Target, the uncharacterized protein MJ0206 from Methanocaldococcus jannaschii: MEFIIKAKGHKNVSATHKTTLEITKEDYLTPTGHCIIGIDADKSMTDFSEEFKEKLRNAKKIIVEIEVEGIKDTIIGEGHKDLILNHPTDMVIRKSNYICPRTLMINANKSAKDINREIVKKLKEGKELIFKIIV

Starting antibody Fv: VH: QVQLVQSGAEVKKPGASVKVSCKGSGYNFDDYYIHWVRQAPGQRLEWIGEIFPHDSDPKYNQKFKGRVTLTVDISASTAYMELSSLRSEDTAVYYCARPFYPDWEDSEDIWGQGTLVTVSS VL: DVVMTQSPLSLPVTPGEPASISCRSSQSLLDRYGTSGLNWYLQKPGQSPQLLIYGASNRYSGVPDRFSGSGSGTDFTLKISRVEAEDVGVYYCMQMNHYPFTFGQGTKVEIK

The two are predicted to dock like this:
Amino acid sequence: MEFIIKAKGHKNVSATHKTTLEITKEDYLTPTGHCIIGIDADKSMTDFSEEFKEKLRNAKKIIVEIEVEGIKDTIIGEGHKDLILNHPTDMVIRKSNYICPRTLMINANKSAKDINREIVKKLKEGKELIFKIIV
Amino acid sequence: QVQLVQSGAEVKKPGASVKVSCKGSGYNFDDYYIHWVRQAPGQRLEWIGEIFPHDSDPKYNQKFKGRVTLTVDISASTAYMELSSLRSEDTAVYYCARPFYPDWEDSEDIWGQGTLVTVSS
Amino acid sequence: DVVMTQSPLSLPVTPGEPASISCRSSQSLLDRYGTSGLNWYLQKPGQSPQLLIYGASNRYSGVPDRFSGSGSGTDFTLKISRVEAEDVGVYYCMQMNHYPFTFGQGTKVEIK
């Protein structure tokens, strides 16, 4: 089961945060938003069906594929029965097991710092990001 | 014991260049930003720029664009700030810093001791 | 560039008195995500700056509770409830919401 989100880069994308990665529906990014790789996302977790939320909560493995101009990177993490999945604008991939309304998945193998830096260069140019969640 | 230790004071003539070093210890150097800030005598602090060592990706205050170059040597855990075409108004104490970011789990506010650069004829 | 304006620029105090320093930005520093780009630093004589307050109102680790910060948007205040002799130095506000990052002029606090 797949869910696809389109977002945009921004000149202030740094992708330097060591433990998290985030996309947001908000239309701005400040210099200290080190985990945010995409803004102006077309969807949020409020757009997940109840079936999709249940699959995420029960998933031993959640795959996120990010793509910018044909260059792909893959993040692998876990669901958890306590995932809330209701934040209206933000979703956060965490290397930790911390759960809050923004948390999409936990125990991820990559954060913003770990993303292919060619993708990050294109995001700093404002290029479109495709964010695909596979469960 | 995270530390930033800077190179010693320098005296330069107008038109010369200066390169200040900033050696980090006690942490993984490529995981944290290094900022450069200067302070002319009796003046406010002034942000020069920042660099993220992992990417060797600097960001500059446009006021200094074309005269300042920020670099890192990750194997030596050292950041460098080079300022060219020096003028008397570049006389200042130059600081490197590893700033505190509250959303970074192990972040601390760390400043180097400062490096006095004097530009005089 | 975002201009940071501090008031007063010189603040002589008697030990035990309160002190209040204002900082105003030329652009809003308000961020919906709670991200704060407004910090307060103290530079003691002959020393590097040290962080006191981050995010307008949060005390940095090890900073005494006599220091407090408040404000949002464009107007910010640092208060010292009872000034002690070791509080002398120059206080700076700094914004990190907009490149380039900018500091206020500084407020020199000294014992009278």

Binder residues carry H: (heavy) or L: (light), target residues have no prefix, and numbering is sequential along each chain. The heavy chain meets target loops at Thr16 to Lys18 and His34, plus the basic helix residues Lys113, Arg117 and Lys124. The light chain meets Tyr28, Pro31 and Thr32, and an acidic patch of Glu22, Glu26 and Asp90 near Arg102.

All structures and binding effects here are computed, not measured. Each trial modifies the parent sequence, the best design so far.

## Trial 1: CDR-H3

H:Tyr101 rests against His34. What does H:Tyr101Leu do?

Result: The swap is predicted to impair binding and is dropped. Leucine still meets His34, while several light-chain contacts shift. A flat ring may suit the histidine better than a branched side chain.

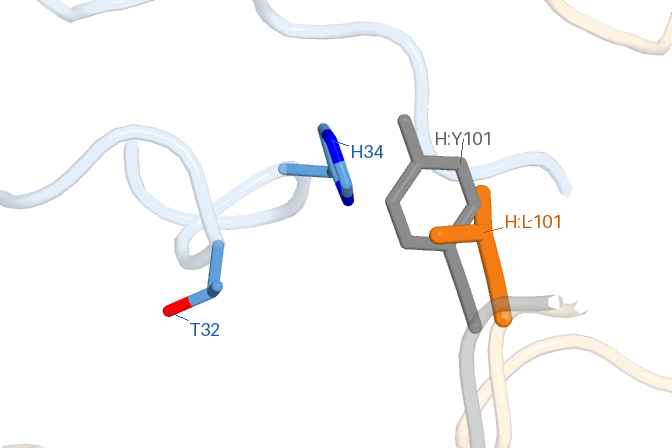
H:Tyr101Leu beside Thr32 and His34, with the old side chain gray, the new one orange and target residues blue. Only one of the repeated predictions is pictured each time, with dashes for its possible hydrogen bonds; a bond that most other predictions lack is treated as absent in the text.

## Trial 2: CDR-L1

L:Tyr33 hydrogen-bonds to Asp90. How does L:Tyr33Trp fare?

Result: It is predicted to be neutral, so the parent sequence stays. Tryptophan finds no lasting contact, which suggests that this hydrogen bond contributes little.

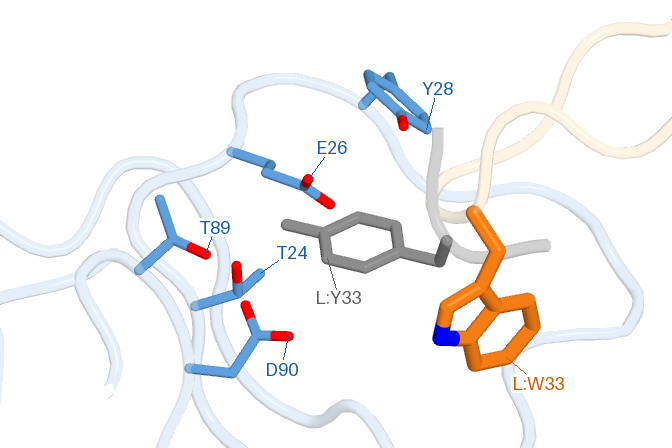
L:Tyr33Trp with Glu26, Tyr28 and Asp90.

## Trial 3: Both chains

H:His54 touches Lys113, L:Met96 touches Thr32, and L:Thr35 has no regular target partner. What follows from H:His54Gly, L:Thr35Ile and L:Met96Leu?

Result: The variant comes out level in the prediction. Leucine keeps Thr32 and isoleucine stays unengaged. Glycine loses Lys113 and H:Asp55 loses its salt bridge to Arg117, though a new backbone hydrogen bond between H:Asp30 and Lys113 may compensate.

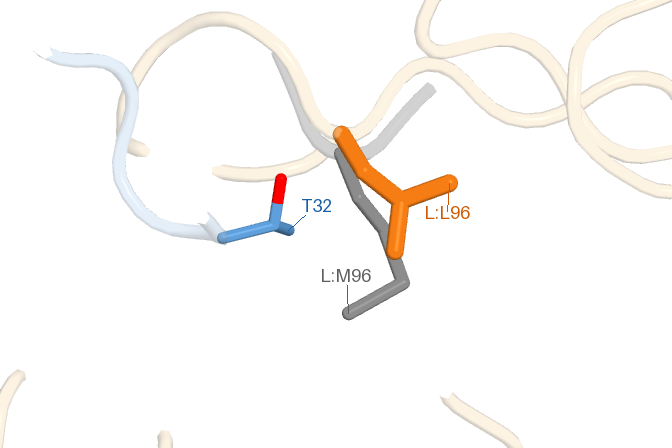
L:Met96Leu beside Thr32.

## Trial 4: CDR-L1

L:Arg32 lies against Glu26, forming a salt bridge, and has a backbone hydrogen bond with Tyr28. What does L:Arg32His do?

Result: It comes out slightly ahead in the prediction and enters the parent sequence. Histidine gives up the salt bridge, keeps the backbone bond, hydrogen-bonds to Glu22 and Asp90, and nestles among Thr24, Glu26, Tyr28 and Ile36. A compact polar ring seems to fit here a little better.

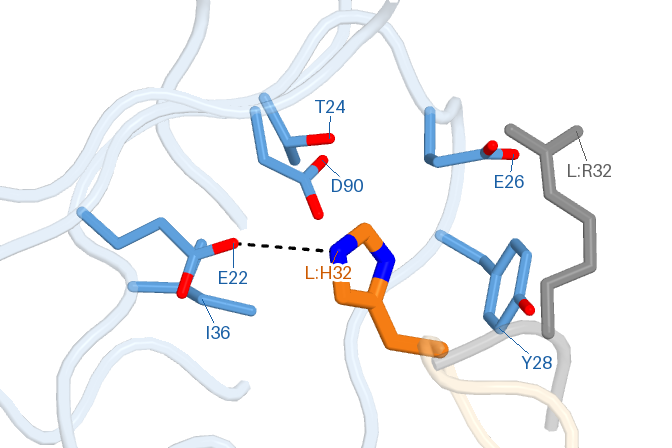
L:Arg32His among Glu22, Glu26, Tyr28 and Asp90, with the old binder overlaid on the new pose.

## Trial 5: Both chains

H:Tyr33 hydrogen-bonds to Thr16 and touches His34, L:His32 bonds to Glu22 and Asp90, and L:Tyr99 touches Pro31. How do H:Tyr33Phe, L:His32Arg and L:Tyr99Phe fare?

Result: Together they are predicted to be neutral. H:Phe33 touches only Thr16, and L:Phe99 adds Asn12. Arginine pairs with Glu22, Glu26 and Asp90 but approaches Arg102, so gains and losses may cancel.

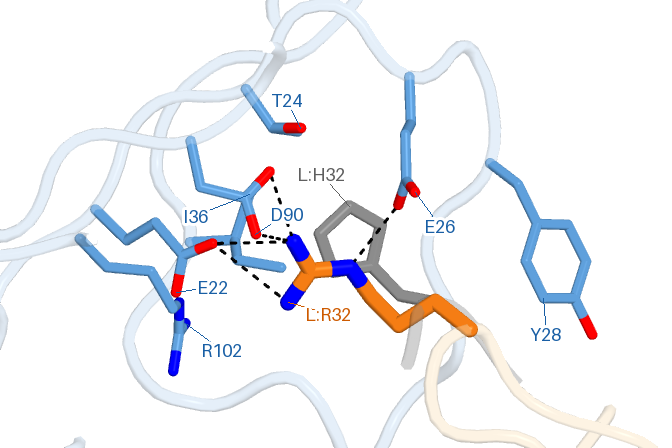
L:His32Arg with Glu22, Glu26, Asp90 and Arg102.

## Trial 6: Light chain

L:His32 occupies the acidic patch, L:Tyr33 now bonds to Glu22 and leans on Arg102, and L:Tyr99 touches Pro31. What about L:His32Arg, L:Tyr33Lys and L:Tyr99Trp?

Result: This is a poorer predicted binder. Arginine forms salt bridges with Glu26 and Asp27, lysine does so with Glu22 and Asp90, and tryptophan adds Asn12. Repulsion between the lysine and nearby Arg102 is a possible cause, but no swap is isolated.

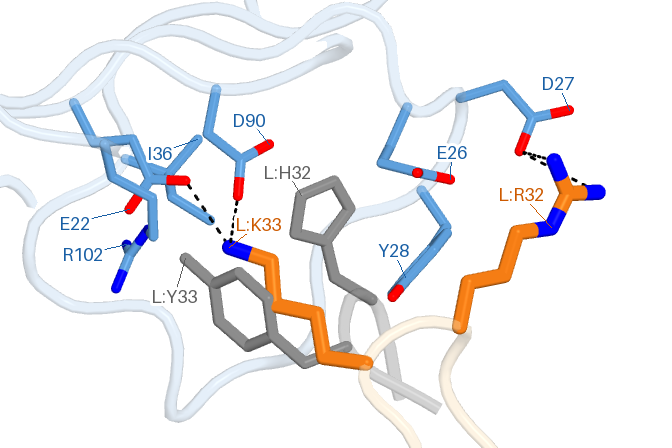
L:His32Arg and L:Tyr33Lys near Glu22, Glu26, Asp90 and Arg102, with the old binder overlaid on the new pose.

## Trial 7: Both chains

H:His54 touches Lys113, H:Asp55 pairs with Arg117, and L:His98 grazes Pro31. What do H:His54Glu, H:Asp55Glu and L:His98Trp do?

Result: Predicted binding is about the same. The glutamates pair with Lys113 and Arg117 respectively, and tryptophan stays marginal. The added salt bridge may only repay the cost of taking charges out of water.

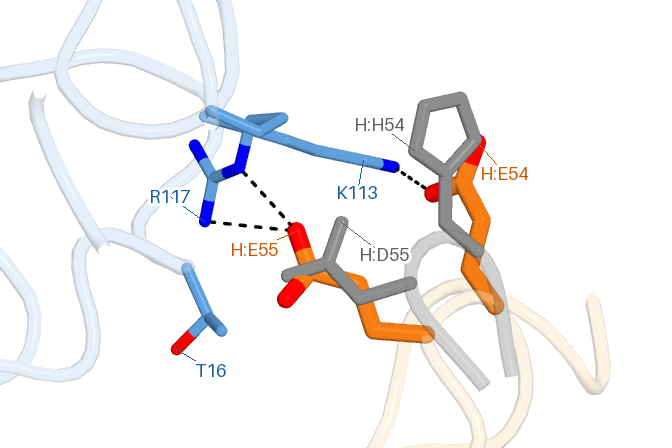
H:His54Glu and H:Asp55Glu with Thr16, Lys113 and Arg117.

## Trial 8: CDR-L1

L:Tyr33 contacts Glu22 and Arg102. How does L:Tyr33Glu compare?

Result: It ties with the parent sequence in the prediction. Glutamate forms a salt bridge with Arg102, perhaps offset by L:His32 losing its packing against Glu26 and Tyr28.

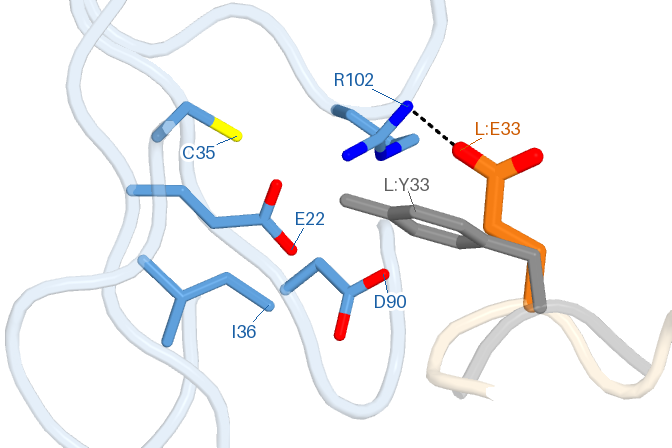
L:Tyr33Glu with Glu22, Asp90 and Arg102.

## Trial 9: Both chains

H:Phe52 touches Thr16 and Lys113, and L:His98 grazes Pro31. H:Trp104 lies against Thr16, His17 and His34, hydrogen-bonding to the last. What follows from H:Phe52Leu, H:Trp104Ser and L:His98Tyr?

Result: The modelled interface deteriorates sharply. Serine only brushes His17, leucine keeps just Thr16, tyrosine stays marginal, and the H:Asp55 salt bridge disappears. Losing the large indole is the likeliest cause, although the swaps are not separated.

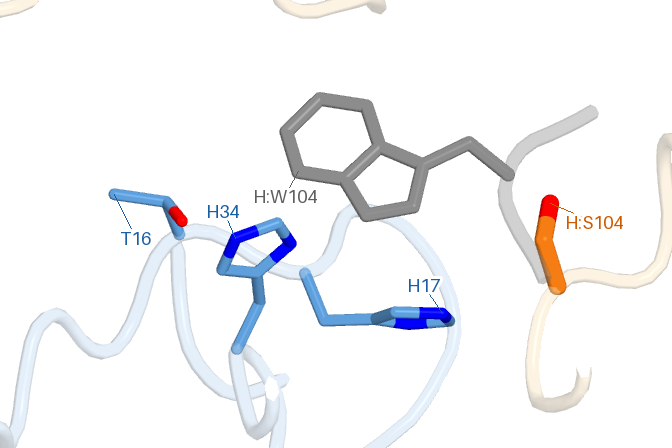
H:Trp104Ser with Thr16, His17 and His34.

## Trial 10: CDR-H2

H:Phe52 spans Thr16 and Lys113. What does H:Phe52Ser do alone?

Result: The swap is predicted to be neutral. Serine hardly reaches Thr16, but H:Asp30 and H:His54 gain hydrogen bonds with Lys113. This ring appears dispensable, which points further toward H:Trp104 in trial 9.

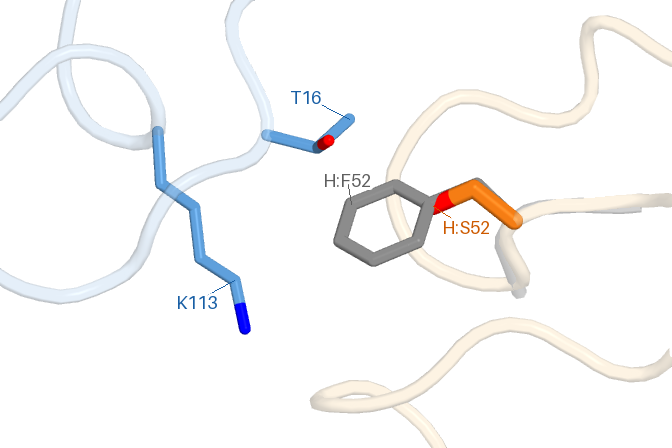
H:Phe52Ser with Thr16 and Lys113.

## Trial 11: Both chains

H:Phe52 and H:His54 both touch Lys113, while L:Tyr33 contacts Glu22 and Arg102. How do H:Phe52Leu, H:His54Tyr and L:Tyr33Ile fare?

Result: The prediction hardly moves. Leucine rests on Thr16, tyrosine skims Lys113, and isoleucine keeps Arg102. The H:Asp55 salt bridge is lost, as in trial 3, so it seems inessential.

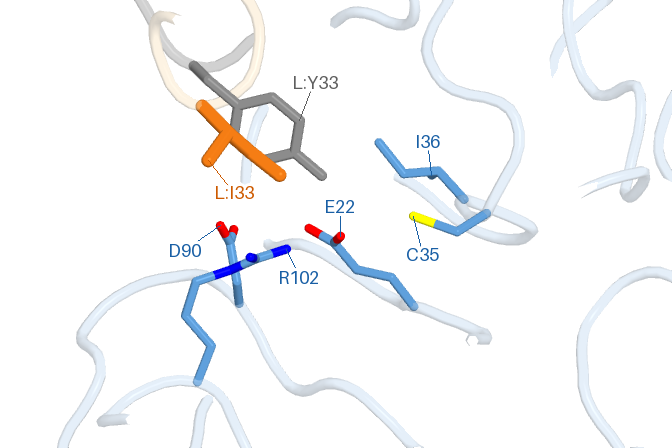
L:Tyr33Ile with Glu22, Asp90 and Arg102.

## Trial 12: CDR-L3

In this parent sequence, L:Met96 only brushes Pro31 and Thr32. What does L:Met96Leu do alone?

Result: It is neutral in the prediction. Leucine makes the same faint contacts, so either hydrophobic side chain appears adequate.

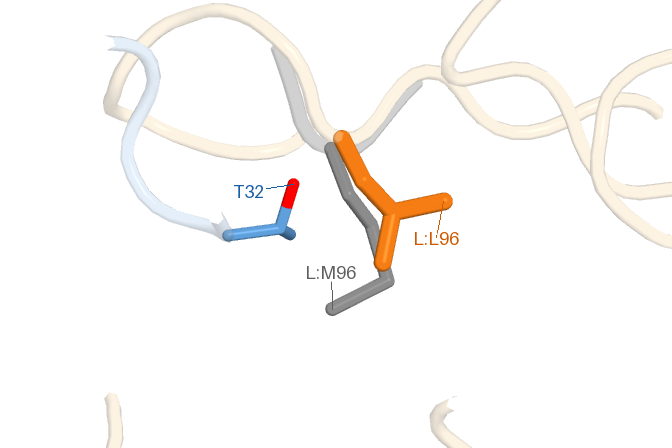
L:Met96Leu next to Thr32.

## Trial 13: CDR-H3

H:Asp103 has a backbone hydrogen bond with His17. What is the effect of H:Asp103Asn?

Result: Predicted binding holds steady. Asparagine keeps the bond, which presumably has no need of a side-chain charge.

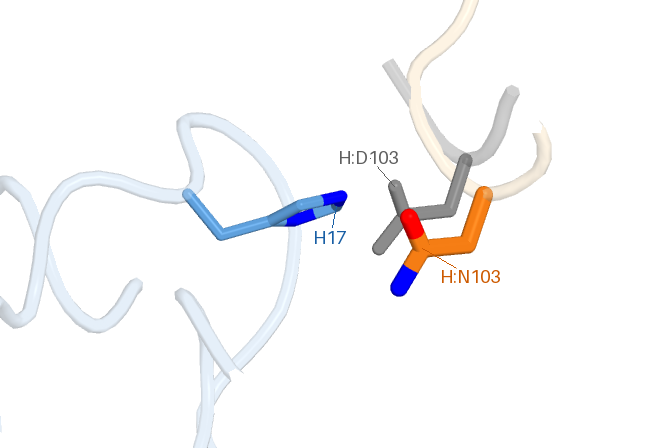
H:Asp103Asn beside His17.

## Trial 14: CDR-H2

H:His54 rests against Lys113. How does H:His54Phe fare?

Result: The modelled interface improves, and the swap joins the parent sequence. Phenylalanine contacts both Lys113 and Arg117, probably laying its nonpolar ring along their long side chains. Tyrosine misses this arrangement in trial 11, perhaps because of the accompanying swaps.

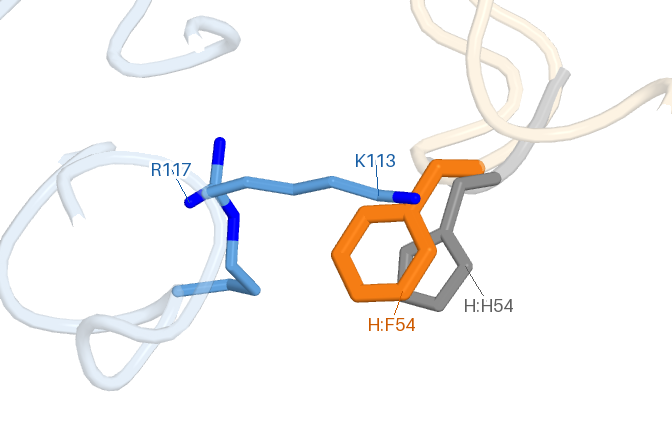
H:His54Phe with Lys113 and Arg117.

## Trial 15: Both chains

H:Tyr33 touches Thr16 and His34, hydrogen-bonding to the former, while H:Pro99 and L:Ser36 have no lasting target contact. What do H:Tyr33Phe, H:Pro99Phe and L:Ser36Asn do?

Result: The variant is a slightly better predicted binder, and all three swaps are carried forward. H:Phe33 keeps both neighbours without the hydrogen bond, the other new residues stay unengaged, and H:Tyr101 gains Thr32. The contacts do not clearly explain the gain.

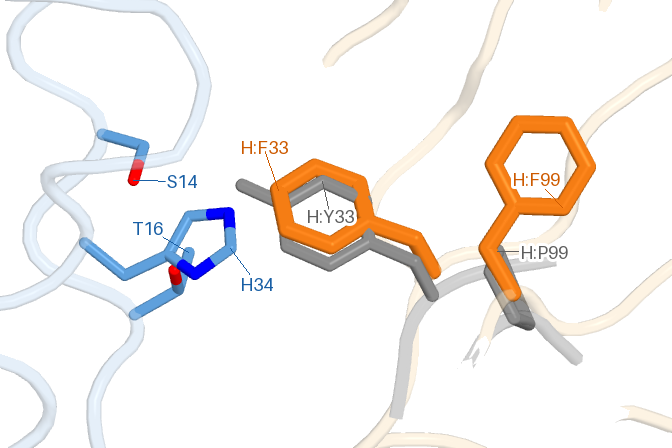
H:Tyr33Phe and H:Pro99Phe with Ser14, Thr16 and His34.

## Trial 16: CDR-H2

H:Phe54 lies along Lys113 and Arg117. What does H:Phe54Tyr change?

Result: It comes out level in the prediction, so phenylalanine stays. Tyrosine keeps both contacts, suggesting that the ring does the work and the hydroxyl adds little.

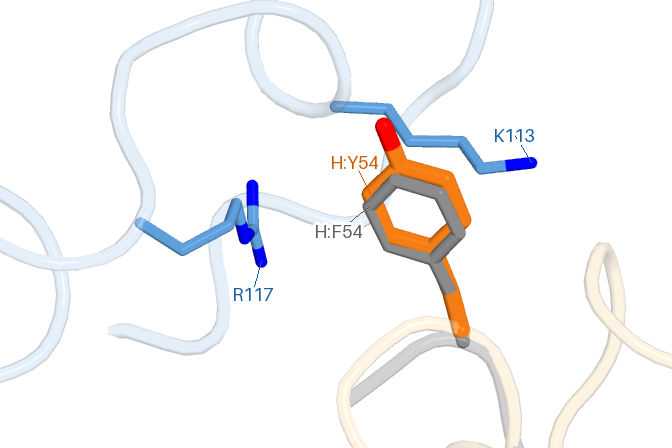
H:Phe54Tyr with Lys113 and Arg117.

## Trial 17: CDR-L3

L:Asn97 skims Thr30 and Pro31. How does L:Asn97Tyr compare?

Result: The swap is predicted to be neutral. Tyrosine settles against Thr30, but that contact is apparently worth little.

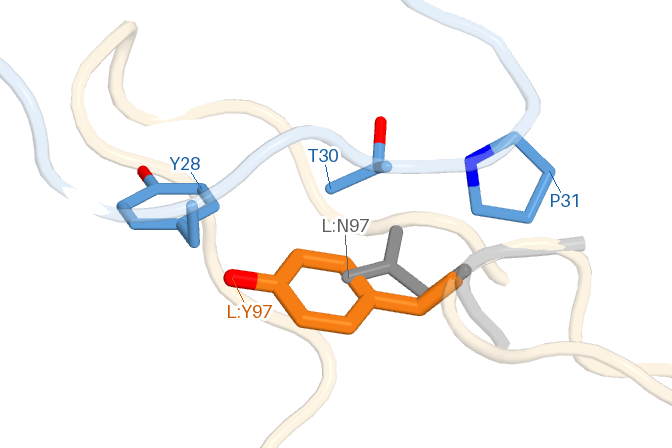
L:Asn97Tyr with Tyr28, Thr30 and Pro31.

## Trial 18: CDR-L3

L:His98 grazes Pro31. What does L:His98Gln do?

Result: The modelled interface is essentially unchanged. Glutamine is as marginal as tryptophan and tyrosine are here, consistent with a peripheral position.

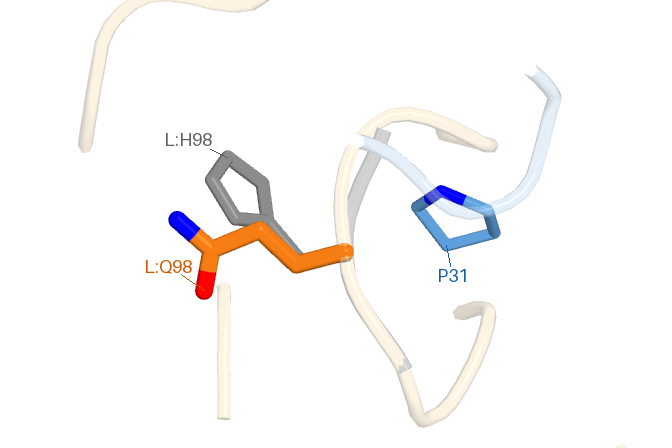
L:His98Gln beside Pro31.

## Trial 19: Both chains

H:Trp104 contacts Thr16, His17 and His34; L:His32 meets Glu26, Tyr28 and Asp90; and L:Tyr33 meets Glu22 and Arg102. What follows from H:Trp104Phe, L:His32Arg and L:Tyr33Arg?

Result: The variant comes out behind in the prediction. Phenylalanine touches His17, Lys18 and His34 but loses Thr16 and the hydrogen bond to His34. Both arginines pair with Glu22 and Asp90, with L:Arg33 close to Arg102. The smaller ring, charge repulsion or both may be responsible.

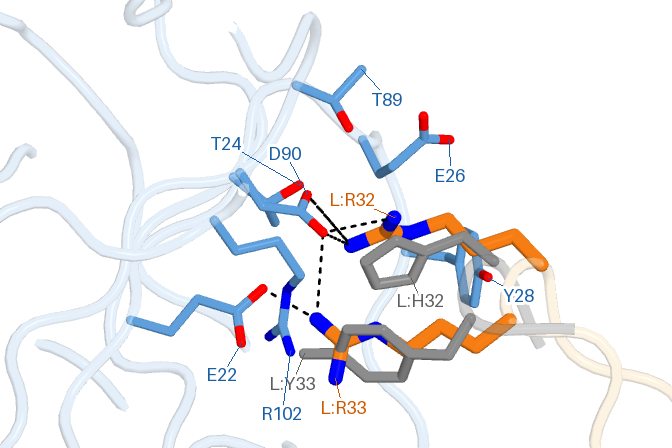
L:His32Arg and L:Tyr33Arg with Glu22, Glu26, Asp90 and Arg102.

## What the predictions favor

The best design comes from trial 15: VH: QVQLVQSGAEVKKPGASVKVSCKGSGYNFDDYFIHWVRQAPGQRLEWIGEIFPFDSDPKYNQKFKGRVTLTVDISASTAYMELSSLRSEDTAVYYCARFFYPDWEDSEDIWGQGTLVTVSS VL: DVVMTQSPLSLPVTPGEPASISCRSSQSLLDHYGTNGLNWYLQKPGQSPQLLIYGASNRYSGVPDRFSGSGSGTDFTLKISRVEAEDVGVYYCMQMNHYPFTFGQGTKVEIK

It carries H:Tyr33Phe, H:His54Phe, H:Pro99Phe, L:Arg32His and L:Ser36Asn, and is a far better predicted binder than the start.

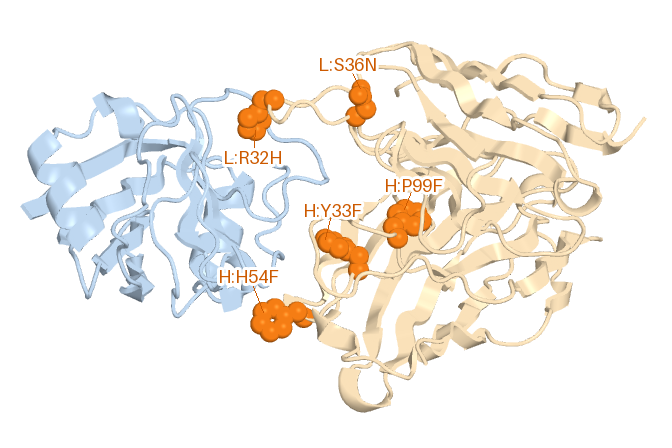
The final complex, with the target pale blue, the binder pale orange and side chains that differ from the start as orange spheres.

The predictions favor aromatic heavy-chain residues against the target's loops: H:Trp104 across Thr16, His17 and His34, H:Tyr101 on His34, and H:Phe33 alongside. At the basic helix, they favor phenylalanine or tyrosine at H:54 against Lys113 and Arg117, with H:Asp31, H:Asp55 and H:Asp57 supplying salt bridges. At the acidic patch, histidine is slightly preferred to arginine at L:32, while L:Tyr99 and L:Phe101 cover Pro31.

H:52, H:103 and L:96 to L:98 tolerate the single swaps tried, and L:33 accepts uncharged or acidic side chains. The predictions argue against leucine at H:101. They also disfavor shrinking H:Trp104 or placing a positive charge at L:33 beside Arg102, although both warnings rest on combined swaps. Extra salt bridges alone are no reliable route to better predicted binding.